# Mutating a nanobody against an intradiol ring-cleavage dioxygenase

The target is an intradiol ring-cleavage dioxygenase from Gammaproteobacteria.

Target sequence: MKEYLPETASQTAGPYVHIGLAPDAAGFHIFEKNFGPVLTTADTAGERITIEGRVIDGSGTPVRDVLLEIWQANAAGRYNHPDDRQQHKAVDPAFRGWGRTCSDFTSGIWRFETIKPGPVVGRDGRLMAPHVNLWVVARGINIGLNTRMYFADEHEANASDPVLNLIEWEVRRKTLIAEREVRGTEVVYRFDIHLQGENETVFFDI

Starting nanobody: EVQLVESGGGLVQAGGSLRLSCVASGIISDDQVLAWYRQPPGNERDWVATIQGDVKIYADSVKGRFTVSRDNAKNTLYLQMNSLEPEDTATYYCWDDDEKIWGQGTLVTVSS

In silico complex, binder last:
Amino acid sequence: MKEYLPETASQTAGPYVHIGLAPDAAGFHIFEKNFGPVLTTADTAGERITIEGRVIDGSGTPVRDVLLEIWQANAAGRYNHPDDRQQHKAVDPAFRGWGRTCSDFTSGIWRFETIKPGPVVGRDGRLMAPHVNLWVVARGINIGLNTRMYFADEHEANASDPVLNLIEWEVRRKTLIAEREVRGTEVVYRFDIHLQGENETVFFDI
Amino acid sequence: EVQLVESGGGLVQAGGSLRLSCVASGIISDDQVLAWYRQPPGNERDWVATIQGDVKIYADSVKGRFTVSRDNAKNTLYLQMNSLEPEDTATYYCWDDDEKIWGQGTLVTVSS
Repeated sequence: MKEYLPETASQTAGPYVHIGLAPDAAGFHIFEKNFGPVLTTADTAGERITIEGRVIDGSGTPVRDVLLEIWQANAAGRYNHPDDRQQHKAVDPAFRGWGRTCSDFTSGIWRFETIKPGPVVGRDGRLMAPHVNLWVVARGINIGLNTRMYFADEHEANASDPVLNLIEWEVRRKTLIAEREVRGTEVVYRFDIHLQGENETVFFDI
Repeated sequence: EVQLVESGGGLVQAGGSLRLSCVASGIISDDQVLAWYRQPPGNERDWVATIQGDVKIYADSVKGRFTVSRDNAKNTLYLQMNSLEPEDTATYYCWDDDEKIWGQGTLVTVSS
């Protein structure tokens, strides 16, 4: 059984980039042939990071057959989409801001290579903490689940984030915060997505 | 009309420090989103830091070295720049997201 924490478009779409457009941009990932887990090129601006995790079912077992899509702003906090009209923020032509991956069949680990996004200002004028949007499809789920990943090292910004603050209990907010790890020269953010149970990840309606 | 005026730029040796100021002719309040950008010679304008109330967010290239702050009583936004590197050479601009205006810019040159 899935539980959702409702969120309106006015609270999640900012600045003026509609989350529903990312699912409507499902046409993006359908029509873009090389849409993969690497969002960057050599010229992409920003801190290079890896995002990884597992999708965990209600029994605590990693789901091996998982499709994920990621959608995020660039390092300046600008989405690569016609509806993002923040002209003061540069478009990075070397960063499209969308990606798709599948979990590894053996480990259950999914992975993206990207950059840490800059902050986005919501429609209500509230500064959002750096975050990425994730869409998850797994075995036994007829409709994809939408969530956000926040960065643990952005503690001050996370505490004031308008979307995180819609979540009444701090223990539930923590399900959206990825832990930072340095592996040699690689910066990794670990984000397990729990479909059910005591640690169920907060999912949003779109 | 609200105007933003930057100051404090100049020539500094690598490893040095500067503090930039951006004085607004109008209001400053905690609920405004204010930011610093910079334009390196021959390049696009890059985001540096953003502040709203007590929330401060930095580009990774400056995190740990730069600090954004505001003094609402003086209608002033600040950028404290420490451990400056030649790559920090740029014209620095302040931005008021509520009014959608830029300042005129102040040049920072970091020499090796």

Every structure and effect described here comes from computer modelling of the interface, not from measurement.

## Trial 1: K56I

K56I replaces a CDR2 lysine that only grazes target E156. The variant is predicted to bind far worse, so the starting design remains the incumbent. No reliable complex emerges. Slight as the contact is, a positive charge near the glutamate may matter, or the β-branched isoleucine may suit the local backbone poorly.

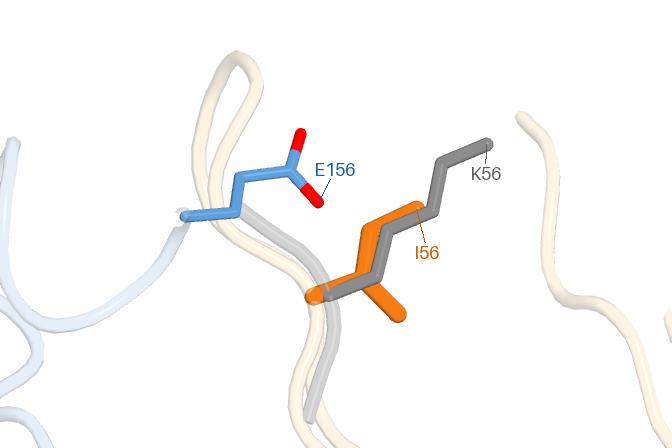
K56I overlaid on the earlier pose near target E156, with the old side chain gray, the new one orange and the target blue. These views use one predicted model apiece and draw its polar contacts as dashes; a bond that most other predictions lack is treated as absent in the text.

## Trial 2: T50R

Binder T50, in CDR2, rests against target L127 and here becomes arginine. This is predicted to be severely damaging. The model cannot place the variant with confidence, plausibly because a long, charged side chain is costly to bury beside a leucine.

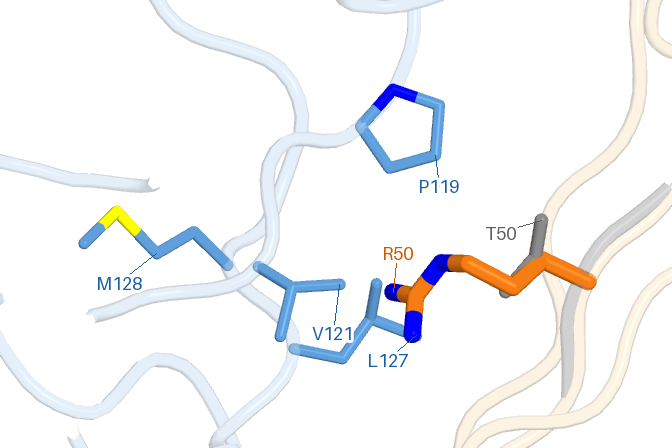
T50R on the earlier pose, with target P119, V121, L127 and M128.

## Trial 3: D31M and Q52R

D31M changes a CDR1 residue that brushes target G125. Q52R changes a CDR2 glutamine that lies against target L127 and hydrogen-bonds to the backbone of G125 and L127. The pair is predicted to diminish binding sharply, and no dependable pose results. Losing the glutamine's backbone bonds is a likely cause, though the two mutations cannot be separated.

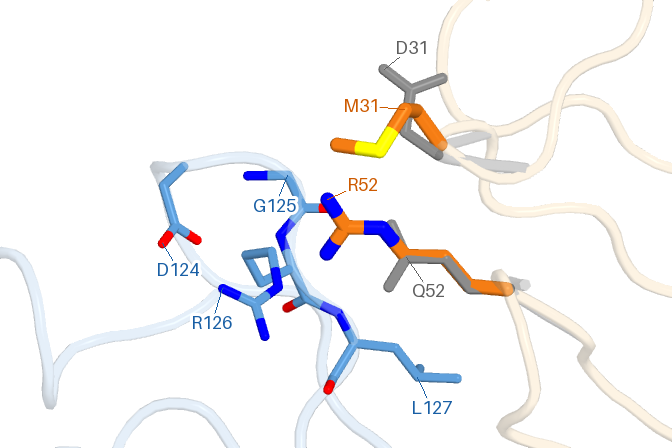
Q52R and D31M on the earlier pose, beside target D124 through L127.

## Trial 4: D31F, I57V and W95F

D31F alters the light contact with target G125, while I57V shortens a CDR2 side chain nestled among target P119, L127, P130 and A157. W95F replaces a CDR3 tryptophan that presses against target H88 and hydrogen-bonds to it. Together they are expected to reduce affinity greatly. The new contacts are uncertain, but phenylalanine lacks the indole NH and valine fills less space, so either loss could contribute.

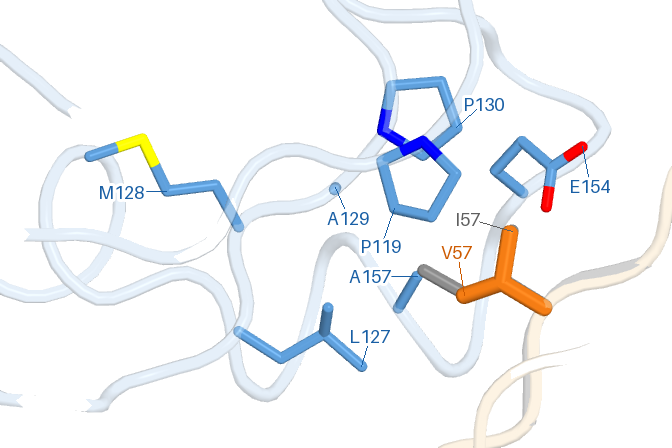
I57V on the earlier pose, among target P119, L127, P130 and A157.

## Trial 5: Q32R, T50Y and K56R

Q32R affects a CDR1 residue with no consistent target partner. T50Y enlarges the residue on target L127, and K56R swaps the lysine near target E156 for another cation. The combination is predicted to be advantageous, and all three mutations enter the incumbent.

Binder Y50 reaches target P119 as well as L127 and hydrogen-bonds to H88. Binder R56 forms a salt bridge with target E156, while R32 still has no steady contact. Elsewhere, framework W47 gains a hydrogen bond to the target A75 backbone and binder V55 meets L127, although binder D60 comes near the like-charged target D153. Fuller packing and the salt bridge probably help, but neither is tested alone.

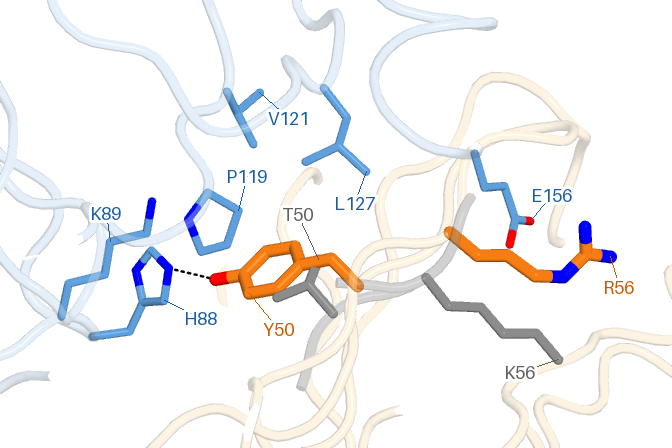
T50Y and K56R with target H88, P119, L127 and E156.

## Trial 6: I57T

I57T puts threonine in place of the isoleucine touching target P119, L127 and P130. The mutation is predicted to be strongly deleterious, leaving no convincing binding mode. Two prolines and a leucine make a nonpolar patch, which presumably offers a smaller, hydroxyl-bearing side chain little in return for shedding water.

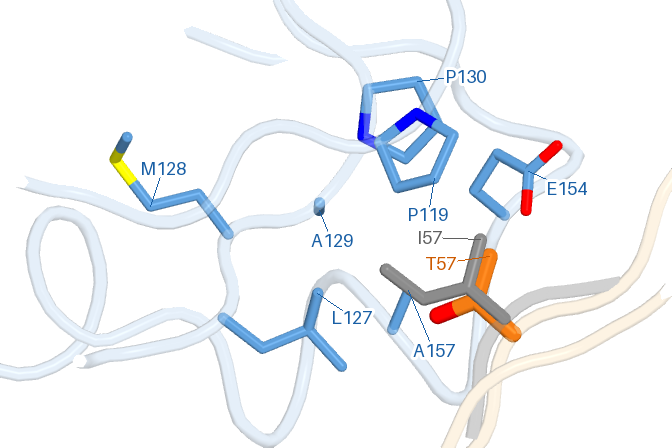
I57T on the earlier pose, facing target P119, L127 and P130.

## Trial 7: I51V, V55W and D97G

In CDR2, I51V trims a residue that skims target L127, and V55W enlarges one touching L127 and S160. In CDR3, D97G removes a side chain hydrogen-bonded to target H88. This variant is predicted to bind much worse than the incumbent. With no trustworthy structure, crowding by the rigid indole and loosening of CDR3 by glycine are only possibilities.

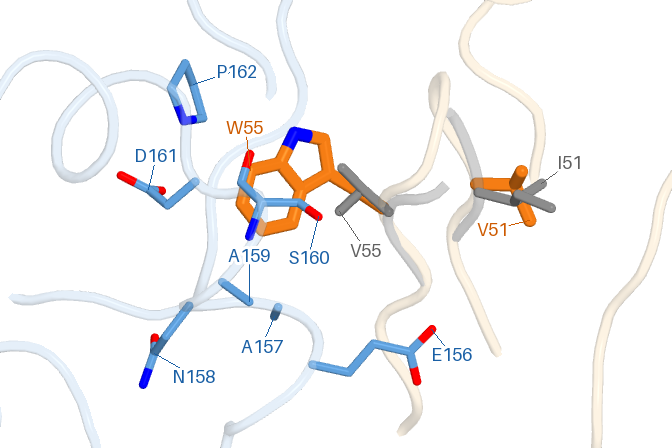
V55W and I51V on the earlier pose, near target E156 through P162.

## Trial 8: Q52V and Y58N

Q52V removes the amide bonded to the target backbone at G125 and L127, from a residue that also leans on R126 and L127. Y58N replaces a CDR2 tyrosine in marginal contact with target E156. A large drop in affinity is expected, and the pose is unresolved. Valine's side chain cannot hydrogen-bond, which again casts suspicion on position 52 without isolating it.

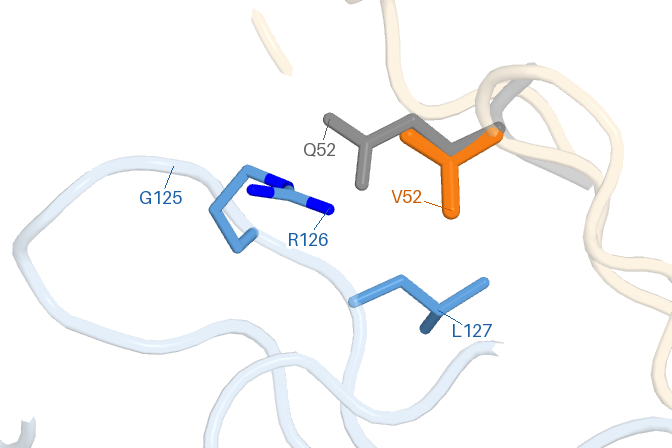
Q52V on the earlier pose, beside target G125, R126 and L127.

## Trial 9: V55M

V55M lengthens the side chain lying against target L127 and S160. It is predicted to boost binding and is carried forward. Binder M55 keeps both contacts and adds target M128, A129 and A157. As the only mutation, it earns the credit, probably because a slender, flexible chain can fill the space between the target's strand and helix.

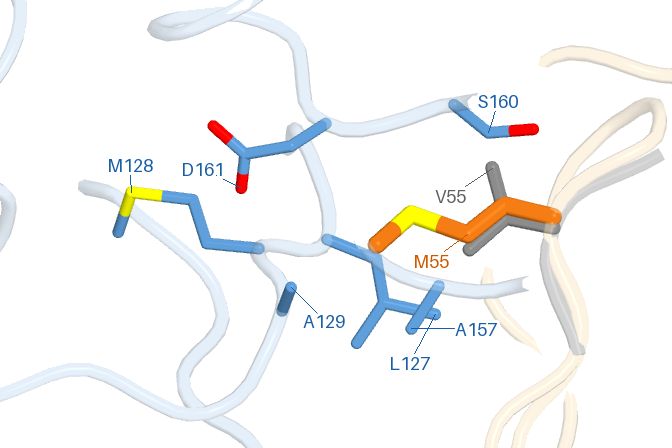
V55M with target L127, M128, A129, A157 and S160.

## Trial 10: D31N and I57P

D31N neutralizes the aspartate at the edge of target G125, and I57P replaces the isoleucine on target P119, L127 and P130. The two are predicted to be highly damaging, and the model settles on no clear complex. Proline is the likelier culprit, since it shortens the nonpolar reach and removes a backbone NH.

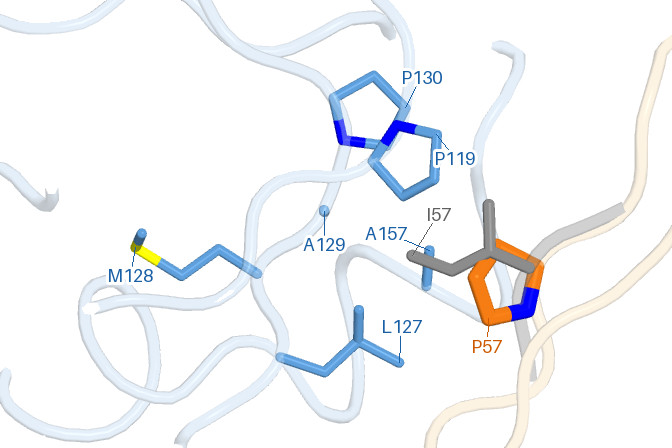
I57P on the earlier pose, with target P119, L127, P130 and A157.

## Trial 11: D31Q, R56N and D97M

D31Q changes the residue skirting target G125, R56N removes the charge paired with target E156, and D97M replaces a hydrogen-bond partner of target H88. Predicted binding is far worse. No firm pose is available to inspect, but giving up two polar interactions at once could account for the decline.

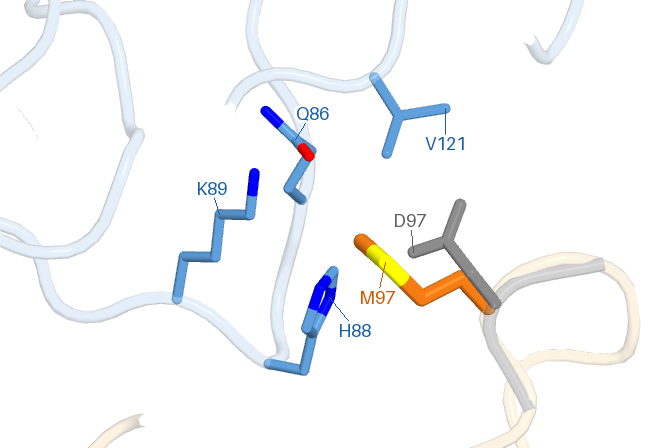
D97M on the earlier pose, near target Q86, H88, K89 and V121.

## Trial 12: Y50S, D54G and I57Y

Y50S removes the ring contacting target H88, P119 and L127. D54G changes a CDR2 residue that scarcely meets target E156 and S160, and I57Y substitutes the isoleucine on P119, L127 and P130. The set is expected to reduce affinity steeply and gives no credible pose. Serine may leave a gap, while tyrosine may be too bulky for position 57.

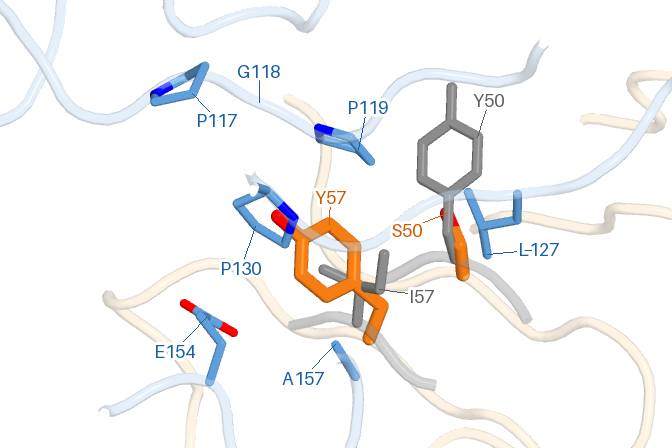
I57Y and Y50S on the earlier pose, with target P119, L127, P130 and A157.

## Trial 13: I57V

I57V now appears alone, taking one carbon from the side chain against target P119, L127 and P130. It is predicted to diminish binding drastically. The complex is no longer well defined, suggesting that this patch needs the reach and shape of isoleucine as well as its nonpolar character.

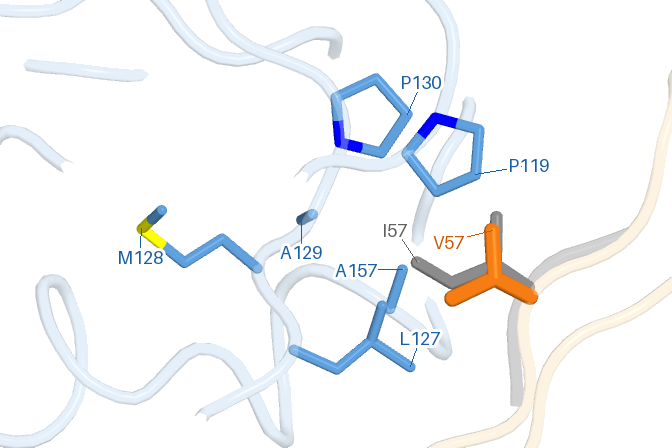
I57V on the earlier pose, next to target P119, L127, A129 and P130.

## Trial 14: Y50T, G53D and M55V

Y50T reverts the residue on target H88, P119 and L127, and M55V reverts the one spanning L127, M128, A129, A157 and S160. G53D adds charge at a CDR2 position without a stable contact. The result is predicted to be very deleterious.

The nanobody shifts, and none of the three new residues holds a target contact. Binder W47 loses target A75 and A76, and binder I57 leaves P119. Because the starting design holds its pose with T50 and V55, G53D may contribute beyond the lost packing.

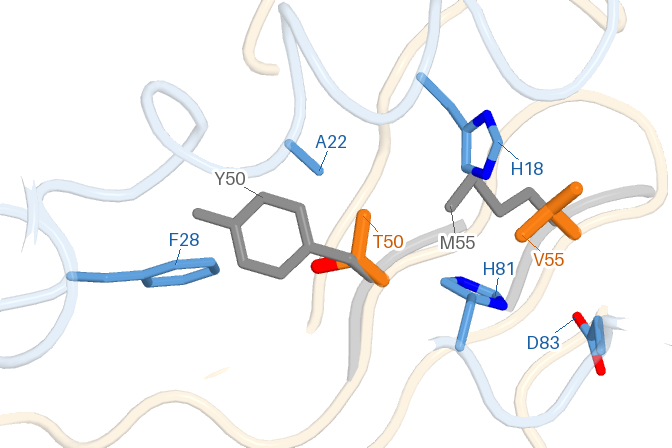
M55V and Y50T, with the old binder laid onto the new pose, and target H18, A22, F28, H81 and D83.

## Trial 15: V33N and Y50R

V33N makes a CDR1 residue on target V121 polar, and Y50R replaces the tyrosine on target H88, P119 and L127. The variant is predicted to bind far worse, and its placement is uncertain. As in trial 2, arginine probably suits this largely nonpolar surface badly. The effect of V33N alone is unknown.

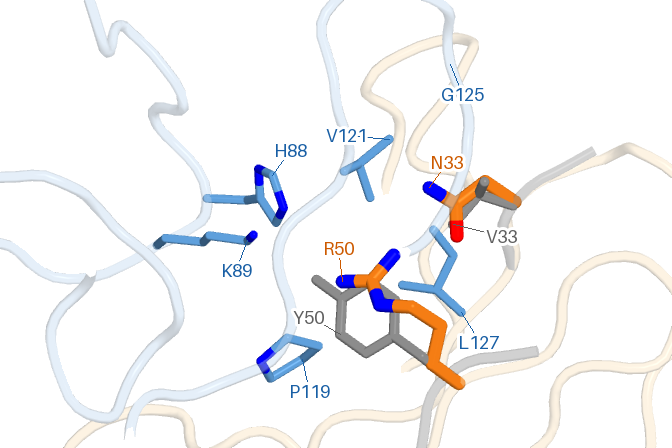
Y50R and V33N on the earlier pose, with target H88, P119, V121 and L127.

## Trial 16: Y50M and Y58R

Y50M replaces the same tyrosine on target H88, P119 and L127, while Y58R replaces the one grazing target E156. The pair is expected to enhance affinity, and this variant becomes the incumbent.

Binder M50 retains P119 and L127 without the H88 hydrogen bond, and binder R58 only brushes E156. Framework K63 gains a hydrogen bond to the target D153 backbone, whereas binder M55 loses target A129 and binder D97 loses its bond to H88. These contacts do not clearly explain the gain. Methionine may fit more easily, or arginine may favor the acidic surroundings.

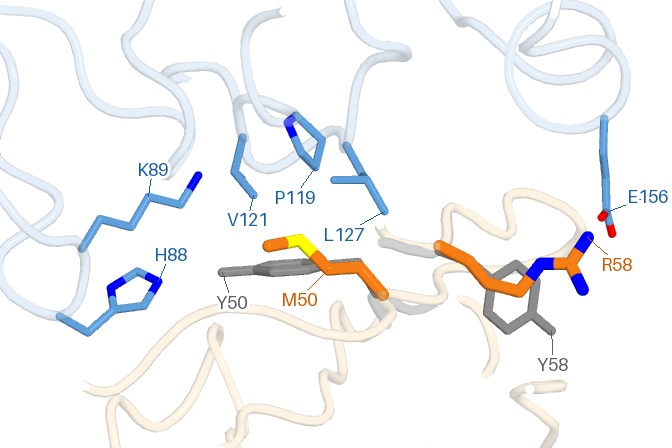
Y50M and Y58R with target H88, P119, L127 and E156.

## What this target wants from a binder

The best design comes from trial 16. It carries Q32R, T50M, V55M, K56R and Y58R, and is predicted to bind far better than the start.

Final sequence: EVQLVESGGGLVQAGGSLRLSCVASGIISDDRVLAWYRQPPGNERDWVAMIQGDMRIRADSVKGRFTVSRDNAKNTLYLQMNSLEPEDTATYYCWDDDEKIWGQGTLVTVSS

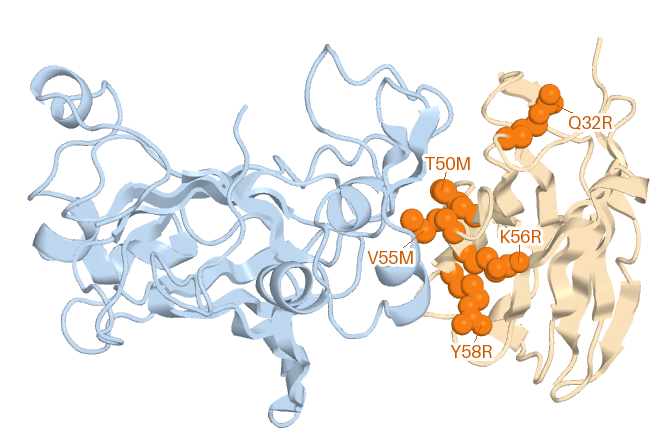
The final complex, with the target pale blue, the binder pale orange and side chains that differ from the start as orange spheres.

The predictions favor a closely fitted, nonpolar CDR2 surface over target P119, L127, P130 and A157. The clearest evidence supports isoleucine at binder position 57 and methionine at 55. Methionine or tyrosine at 50 also appears in improved designs, though always alongside other mutations.

Around that core, the favored design keeps binder Q52 bonded to the target backbone and a positive residue at 56 facing target E156. Binder V33 covers target V121, binder W47 lies on target A76, G118 and P119, and binder Y37, W95 and W102 surround target H88, although none of these five is tested alone.

The predictions argue against shrinking I57 or making it polar, against arginine at 50, and against isoleucine at 56. Replacing Q52, or introducing tryptophan at 55 or aspartate at 53, also looks risky, on the weaker evidence of combined mutations.